# Fitting a nanobody to a UPF0235 protein

The target is the UPF0235 protein DDZ37_03685 from Spirochaetota, or possibly one domain of it: MKRSSSQCWVERGTAIVRDDLDAKLRYLGPALRQEKEGTVLAVTVLPHASQNVVAGFRNGRLLVKVSTAPEKGKANEAVLELVAEFLGIAPSALRLLRGQTSRNKFILLQRIG

The starting binder is a nanobody of 116 residues: EVQLVESGGGQVETGGSLRLSCQASGSTLSLYDVAWFRQRPGKEREFVATIYASGDDTTYGSSVKGRFTISRDNAKSTVYLQMNSLKPEDTAVYYCYAPIIRGSSWGQGTQVTVSS

Predicted starting complex, target first:
Amino acid sequence: MKRSSSQCWVERGTAIVRDDLDAKLRYLGPALRQEKEGTVLAVTVLPHASQNVVAGFRNGRLLVKVSTAPEKGKANEAVLELVAEFLGIAPSALRLLRGQTSRNKFILLQRIG
Amino acid sequence: EVQLVESGGGQVETGGSLRLSCQASGSTLSLYDVAWFRQRPGKEREFVATIYASGDDTTYGSSVKGRFTISRDNAKSTVYLQMNSLKPEDTAVYYCYAPIIRGSSWGQGTQVTVSS
């Protein structure tokens, strides 16, 4: 099977980009859950950071730091953008399922794989 | 810019052992989640093991669980992969990976060859 020509990452032009997404998904494994909507990423948001950054793992959840309060809509958009950037995918591939007003958020990964 | 550097690769007989090391140039690796991946000839990269900075929790790929151990020495800012009971199918280029590090997330790789 032609791996380089049949992969969805063809739009990105290299296997390294595809390998990076797969690598990050495997790294995220403890925070990934299979639900009826699909693959869901569990995230904990810490407010009052000096900048938006993916900070690693805590208690089986991806830790994300943001400069805004996590309960506001701008914080939700910032979290989705940060996770999309971390994964190297379009923000439209992510949807916030739960936790719109909580530090504990659940993000649907709409086409992974 | 931070670069990951692997060492410890080489040739070993079936049933033997090797220990791989990963260090970061110009930074400390002790604060980062670190993983090992490998790429067998003609295959895509596959997950081997992860050690998380918080609590030193570990996860393993099913093909290596029970034979490989990932560990961290914070005093040396080094992450290790101890590979025991090696098999010819473990022959691969082994890559250190730190997904959170700014700069190069991947090392350049170290070759492990397991002979029959």

The site centers on the target's helical residues Ala23, Arg26 and Tyr27. All three binding loops reach Tyr27, through Asp33 in CDR1, Tyr52 in CDR2, and Pro99 and Ile100 in CDR3, while the framework's Phe37 and Phe47 lie against Arg26. Numbering is sequential along each chain and follows no antibody scheme.

Every structure and change in binding here is a computed prediction, with nothing measured. Each candidate adds swaps to the incumbent, the best design so far, and is compared with it.

## CDR2 and CDR3 around the target's helices

Q: Had the binder carried Tyr52Phe/Ile100Glu, would it be predicted to hold the target more firmly?

A: Yes, more firmly, and this candidate becomes the incumbent. Without the hydroxyl, binder residue 52 loses its hydrogen bond to the target's Tyr27 backbone. It also leaves Pro30, though its ring stays against Tyr27 and Phe57. Binder residue 100 trades nonpolar contact with target Tyr27, Val54 and Phe86 for a hydrogen bond from its own backbone to Lys24.

The binder shifts, bringing its Thr59, Tyr97 and Arg102 against target Pro30, Tyr27 and Glu85, respectively, while its Phe47 leaves Arg26. The new seating may explain the gain, but neither swap can claim it alone.

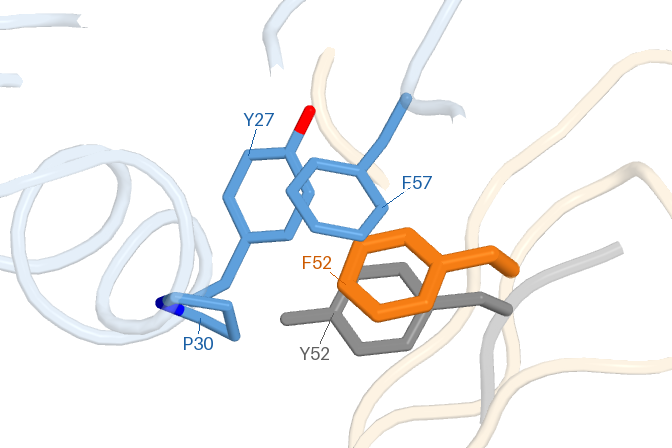
Tyr52Phe, with the old side chain gray, the new one orange, and target Tyr27, Pro30 and Phe57 blue. Dashes in these pictures mark polar contacts in a single prediction; the description keeps to bonds found in a majority of the models.

Q: What is the expected binding outcome of Ile101Phe?

A: Probably improved binding, and the swap is kept. In CDR3, Ile101 only grazes target Lys24, Glu85 and Phe86, whereas phenylalanine settles against Val54, Leu82, Glu85 and Phe86. A broad ring seems to cover this largely nonpolar patch better than a branched chain. Elsewhere, binder Phe47 regains target Arg26 and binder Ser54 meets Arg58, while binder Arg102 leaves Glu85.

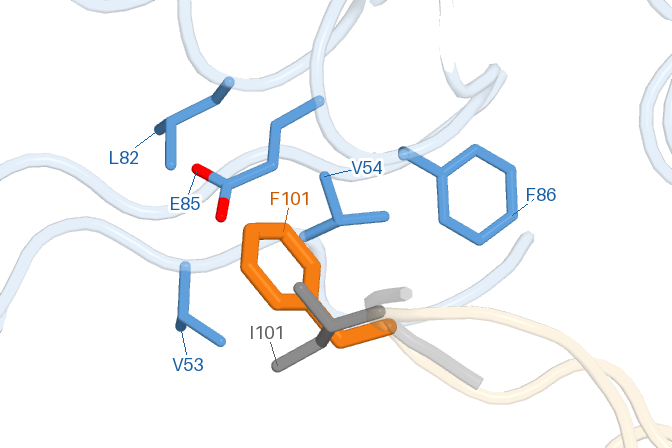
Ile101Phe beside target Val54, Leu82, Glu85 and Phe86.

Q: Does Thr59Trp/Phe101Tyr make the nanobody bind better?

A: Yes, predicted binding goes up, and both swaps carry forward. In CDR2, Thr59 touches target Pro30; the larger tryptophan spans Gly29 and Pro30 and hydrogen-bonds to the Arg26 backbone. Binder Tyr101 keeps target Val54, Leu82 and Glu85, loses Phe86, and adds a hydrogen bond to Glu85. Binder Phe47 also meets target Tyr27, and Arg102 returns to Glu85. Both new side chains combine a ring with a hydrogen-bond donor, so either could be responsible.

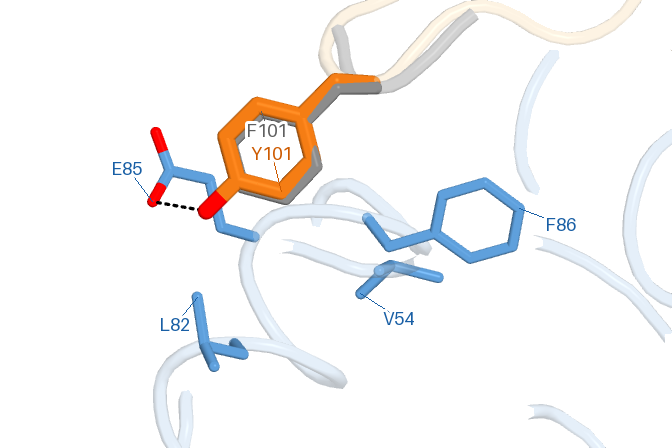
Phe101Tyr beside target Val54, Leu82, Glu85 and Phe86.

Q: Is Tyr97Phe/Tyr101Phe likely to hurt the interaction?

A: Yes, it is predicted to hurt badly, so the incumbent stays. Each CDR3 ring loses a hydroxyl. Binder residue 97 keeps target Ala23 but loses Tyr27, and residue 101 retains only Val54, giving up Leu82 and its bond to Glu85. Binder Asp33 also loses a hydrogen bond to the target's Phe57 backbone. Phe101 serves well in an earlier incumbent, so the damage may owe something to position 97 or to the combination.

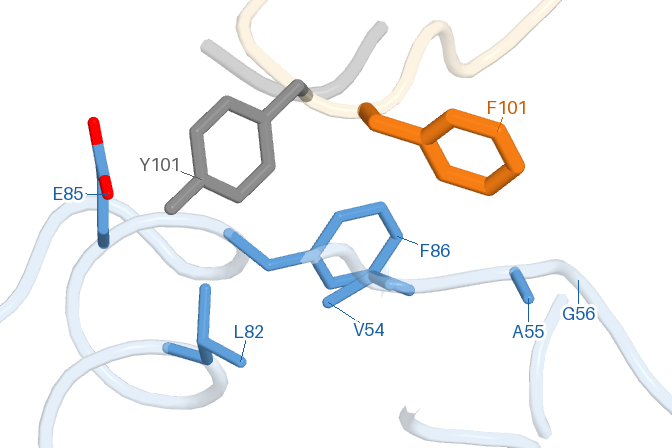
Tyr101Phe with target Val54, Leu82, Glu85 and Phe86.

Q: Does Pro99Ile/Ser104His make this a weaker binder?

A: Yes, far weaker by prediction, and neither swap is kept. In the incumbent's CDR3, Pro99 nestles among target Lys24, Tyr27 and Phe86, and Ser104 hydrogen-bonds to Asp20. The candidate cannot be placed reliably, so its contacts are unknown. Removing proline may loosen the loop, and histidine may be too bulky to stand in for serine.

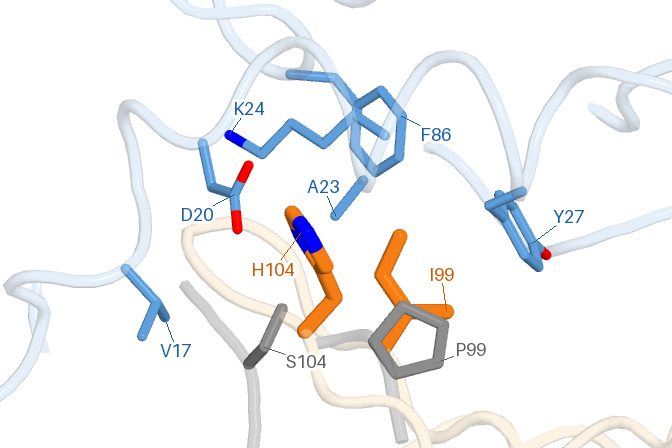
Pro99Ile/Ser104His near target Asp20, Lys24, Tyr27 and Phe86.

Q: With Ser54Arg/Tyr97Phe/Tyr101Ile, would the binder hold on more firmly?

A: No, much less firmly in the model, and the incumbent stands. No trustworthy arrangement emerges, leaving only the old contacts as clues. Binder Ser54 lies against target Arg58, where another arginine could be repelled. The other swaps strip the hydroxyl from a ring beside target Ala23 and Tyr27 and remove the ring that covers Val54 and Leu82.

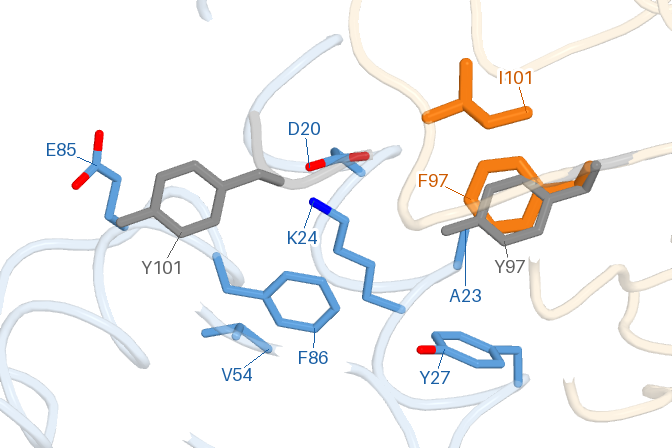
Tyr97Phe/Tyr101Ile laid onto the incumbent's pose, with target Ala23, Tyr27, Val54 and Glu85.

Q: What should we expect from Tyr101Thr/Gly103Asp?

A: Greatly diminished binding is expected, and the candidate is dropped. Its position on the target is uncertain. Threonine is probably too short to bridge target Val54, Leu82 and Glu85 as Tyr101 does. Binder Gly103 bonds through its backbone to target Lys24, and although aspartate could attract lysine, a side chain here may disturb the turn that presents that backbone.

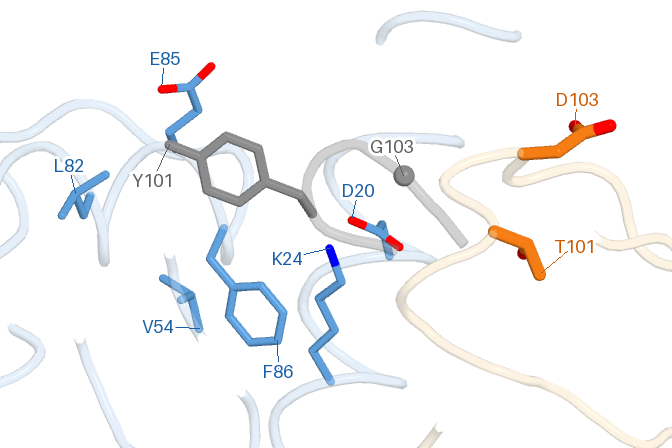
Tyr101Thr/Gly103Asp overlaid on the incumbent's pose, with target Lys24, Val54, Leu82 and Glu85.

Q: Does Ser104Lys improve binding?

A: No, predicted binding is far worse, so serine stays. Lysine might look like a natural partner for target Asp20, yet this swap alone leaves the model without a dependable complex. Serine's short hydrogen bond to Asp20 may require a closeness that a long chain cannot fit, and nearby target Lys24 could repel the added charge.

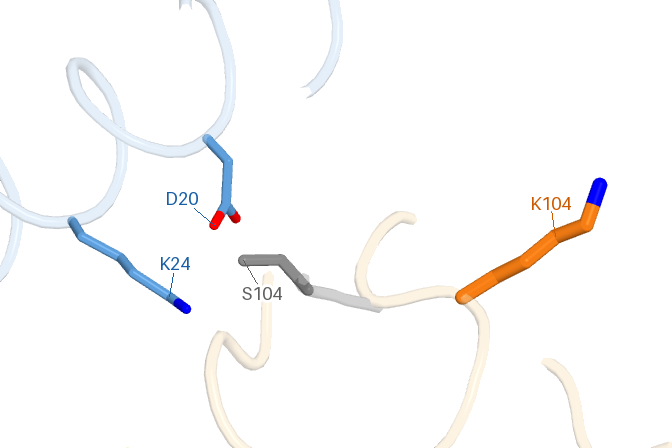
Ser104Lys placed on the incumbent's pose, beside target Asp20 and Lys24.

## The loops facing target Tyr27, Phe57 and Glu85

Q: Would Asp33Trp/Ser54Phe be likely to harm the interaction?

A: Yes, the predicted harm is severe, and both swaps are discarded. Binder Asp33 rests against target Tyr27 and hydrogen-bonds both to it and to the Phe57 backbone. Tryptophan would probably crowd that junction, while phenylalanine adds bulk where Ser54 meets target Arg58. With no reliable structure for the candidate, both ideas remain inferences.

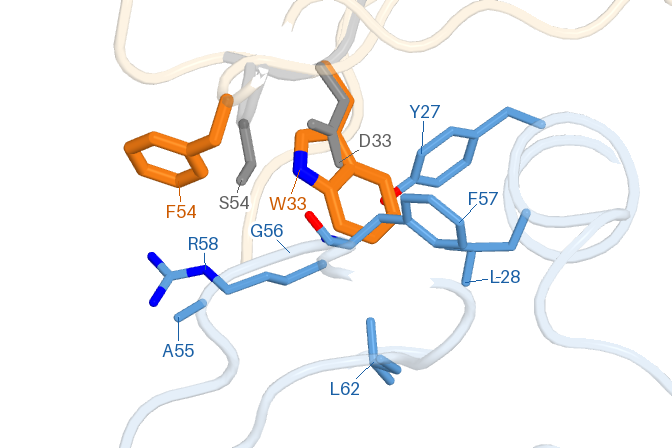
Asp33Trp/Ser54Phe laid onto the incumbent's pose, with target Tyr27, Phe57 and Arg58.

Q: Does Asp33Ser/Arg102Asn/Ser104Asn weaken the binder?

A: Yes, computed binding is much weaker, and the incumbent remains. All the replacements are polar, yet no convincing binding mode appears. Serine may fall short of Asp33's target partners, Tyr27 and Phe57. Neutral Asn102 cannot reproduce Arg102's salt bridge to target Glu85, and Asn104 changes the reach toward Asp20. Their separate costs are unknown.

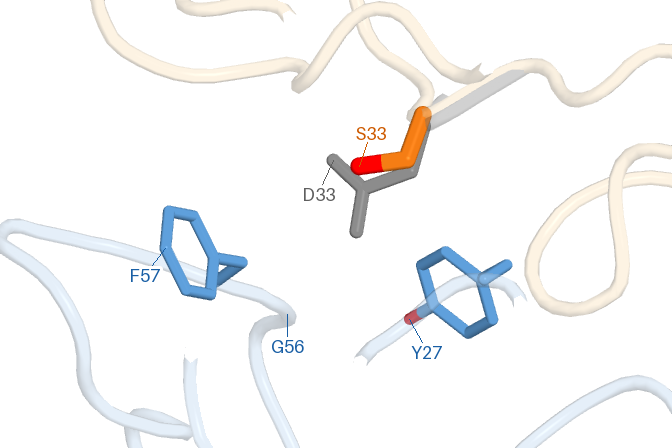
Asp33Ser overlaid on the incumbent's pose, with target Tyr27, Gly56 and Phe57.

Q: Had the binder carried Tyr101His, would its grip be firmer?

A: No, the predicted grip is far looser, and tyrosine is retained. Histidine makes no lasting target contact, forfeiting Val54, Leu82 and the hydrogen bond to Glu85. The binder shifts, and its Asp33 loses the target's Phe57 backbone. This lone swap suggests that a smaller, more polar ring cannot anchor CDR3 on the patch, with effects reaching as far as CDR1.

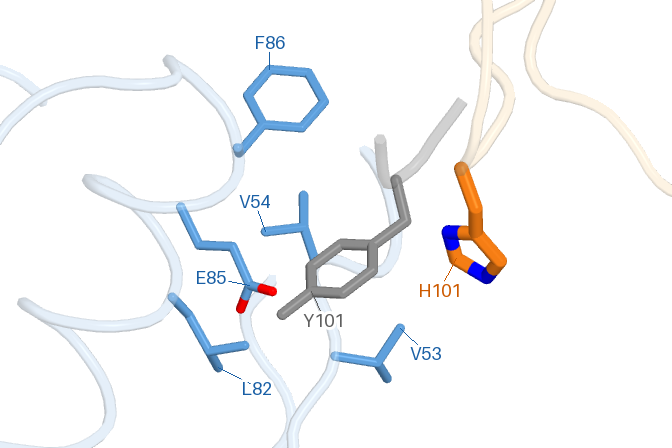
Tyr101His with target Val54, Leu82, Glu85 and Phe86.

Q: What is the expected outcome of Thr50Phe/Ser54Val/Ser104Lys?

A: Probably much poorer binding, so nothing carries forward. The model cannot settle on a placement. In CDR2, Thr50 hydrogen-bonds to the target's Tyr27 backbone, which a phenylalanine side chain cannot do, and valine puts a nonpolar branch beside target Arg58. However, Ser104Lys is very damaging by itself, so this candidate says little about its companions.

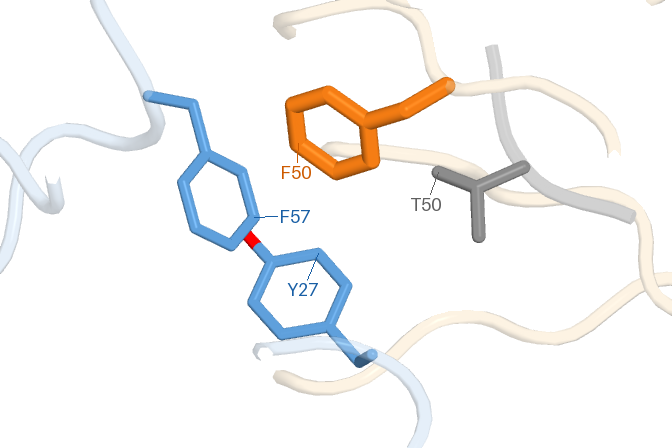
Thr50Phe beside target Tyr27 and Phe57.

Q: Does Asp33Ser/Thr50Val make the nanobody bind better?

A: No, modelled binding falls sharply, and the incumbent holds. Valine is close to threonine in shape but lacks the hydroxyl to bond with the target's Tyr27 backbone. Serine shortens the binder's other polar link to Tyr27. The new contacts cannot be read with confidence, but the result suggests that hydrogen bonds around this target residue matter.

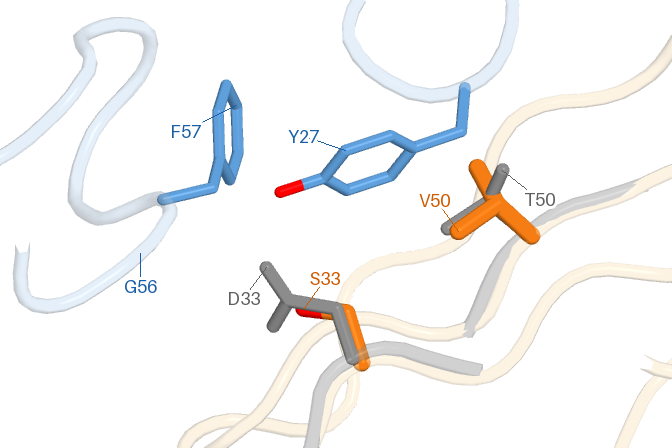
Asp33Ser/Thr50Val placed on the incumbent's pose, with target Tyr27, Gly56 and Phe57.

Q: Is Val34Ile/Ser54Asp/Asp57Gln likely to hurt the interaction?

A: No, it is predicted to help, and all three swaps join the incumbent. Binder Asp54 stays against target Arg58 and adds a hydrogen bond to the Asn59 backbone; its negative charge plausibly suits the arginine. Binder Asp57 only brushes target Phe57, whereas the longer, neutral glutamine rests on the strand residues Gln7 and Trp9. Binder residue 34, in CDR1, has no steady target contact before or after, so contacts cannot explain any part it plays. No swap is isolated here.

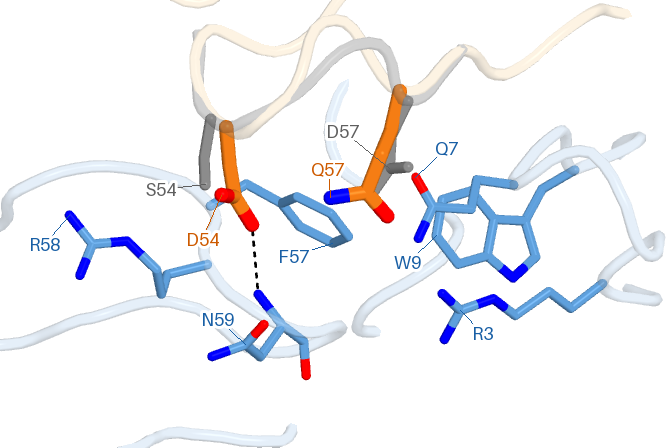
Ser54Asp/Asp57Gln, with the old binder laid onto the new pose, near target Gln7, Trp9, Arg58 and Asn59.

## CDR3 on the helices and CDR2 along the strand

Q: Does Tyr101Phe/Arg102Lys make this a weaker binder?

A: Yes, far weaker by prediction, and the candidate is set aside. Both swaps look conservative, but both alter how the binder holds target Glu85. Phenylalanine lacks Tyr101's hydrogen-bonding hydroxyl, and lysine keeps Arg102's charge without its broad, flat tip. Disturbing both links may be too much, although the complex is too uncertain to show this.

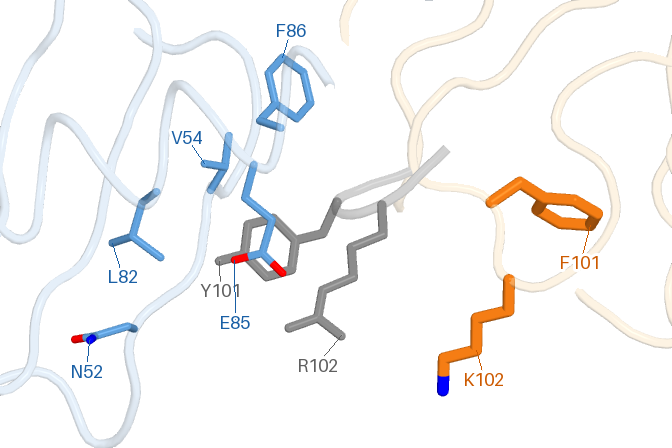
Tyr101Phe/Arg102Lys laid onto the incumbent's pose, with target Val54, Leu82 and Glu85.

Q: Would Tyr97Asn/Gly103Ile/Ser104Phe give a firmer hold?

A: No, the computed hold is much weaker, and the incumbent is unchanged. Asparagine removes the ring lying on target Ala23 and Tyr27. The other swaps put bulky nonpolar groups where small residues hydrogen-bond to target Lys24 and Asp20. No credible placement results, perhaps because CDR3 can no longer lie close to the helix.

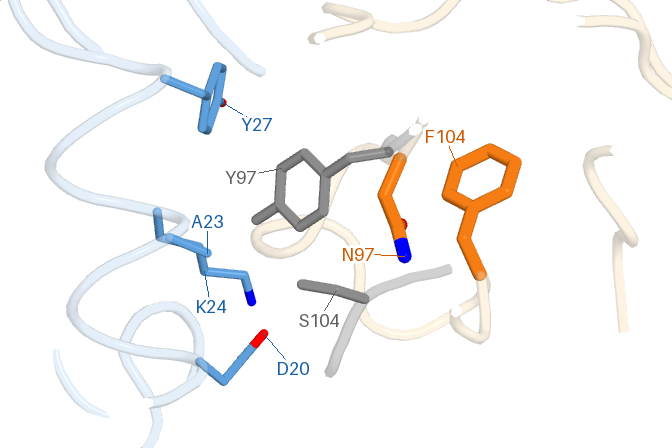
Tyr97Asn/Ser104Phe overlaid on the incumbent's pose, with target Asp20, Ala23, Lys24 and Tyr27.

Q: What is expected of Trp59Thr/Tyr101Leu?

A: A large drop in predicted binding, so neither swap stays. In this incumbent, Trp59 touches target Trp9, Val10, Glu11, Tyr27, Gly29 and Pro30 and bonds to the Arg26 backbone. Threonine merely skims Pro30. Binder Leu101, though hydrophobic, finds no stable contact in place of tyrosine's. The binder moves, and its Phe47 and Thr50 lose their hold on target Tyr27, suggesting that one or both large rings help seat the center of the interface.

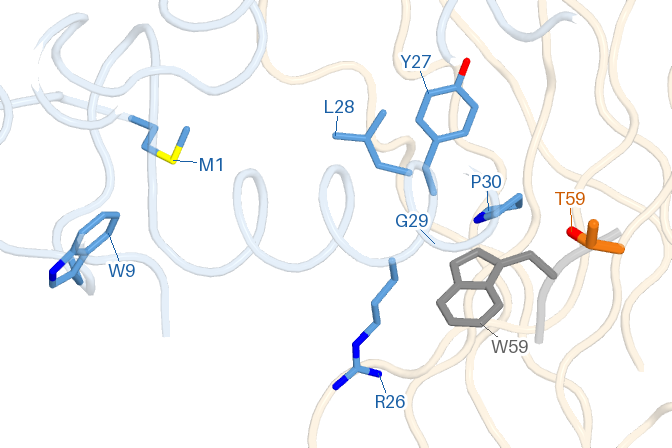
Trp59Thr with target Trp9, Arg26, Tyr27, Gly29 and Pro30.

Q: Does Thr58Gln/Pro99Ile improve binding?

A: No, it is predicted to bind far worse, and the incumbent stays. Binder Thr58 pairs backbone to backbone with target Gln7 and Trp9. Glutamine could do the same, though threonine more strongly favors a strand shape. Losing Pro99 may again unsettle CDR3 against target Lys24, Tyr27 and Phe86. The candidate's placement is unresolved, and neither swap is tested alone.

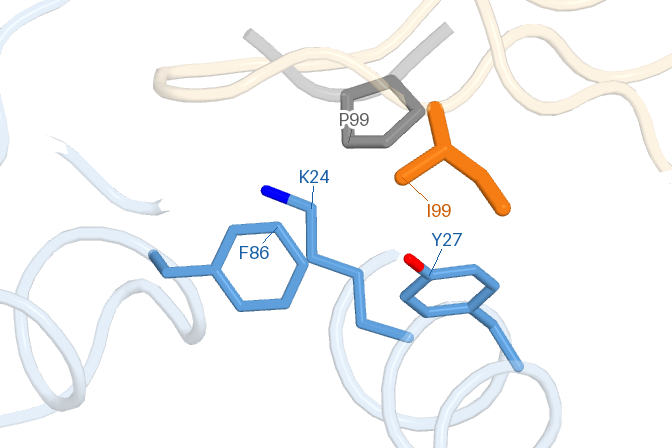
Pro99Ile beside target Lys24, Tyr27 and Phe86.

## The whole interface

The best design carries Val34Ile/Tyr52Phe/Ser54Asp/Asp57Gln/Thr59Trp/Ile100Glu/Ile101Tyr. It is predicted to bind far better than the starting nanobody, and its interface is modelled with confidence.

Its sequence is: EVQLVESGGGQVETGGSLRLSCQASGSTLSLYDIAWFRQRPGKEREFVATIFADGDQTWYGSSVKGRFTISRDNAKSTVYLQMNSLKPEDTAVYYCYAPEYRGSSWGQGTQVTVSS

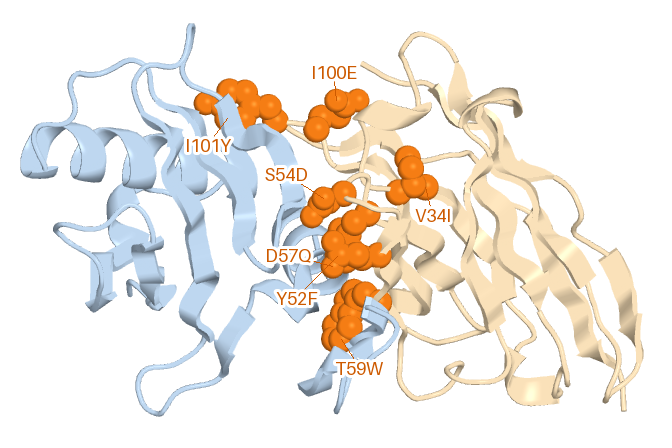
The final complex, with the target pale blue, the binder pale orange, and side chains that differ from the start as orange spheres.

The predictions favor a large aromatic ring at binder position 101, facing target Val54, Leu82 and Glu85. Single swaps put phenylalanine above isoleucine and tyrosine well above histidine, and the best design pairs Tyr101 with Arg102 to hold Glu85. At binder position 104, they favor small, polar serine over lysine beside target Asp20.

The remaining preferences rest on combined swaps and are less certain. Around target Tyr27, the favored binder offers hydrogen bonds from Asp33 and Thr50 and rings from Phe52, Tyr97 and Pro99, while the backbones of its Glu100 and Gly103 engage target Lys24. Its CDR2 places a broad Trp59 between target Trp9 and Pro30, an acidic Asp54 beside target Arg58, and a neutral Gln57 on the target's Gln7–Trp9 strand.

The predictions argue against shrinking the binder's aromatic anchors, adding bulk at 103 or 104, replacing Pro99, or removing the polar links to target Tyr27 and Glu85.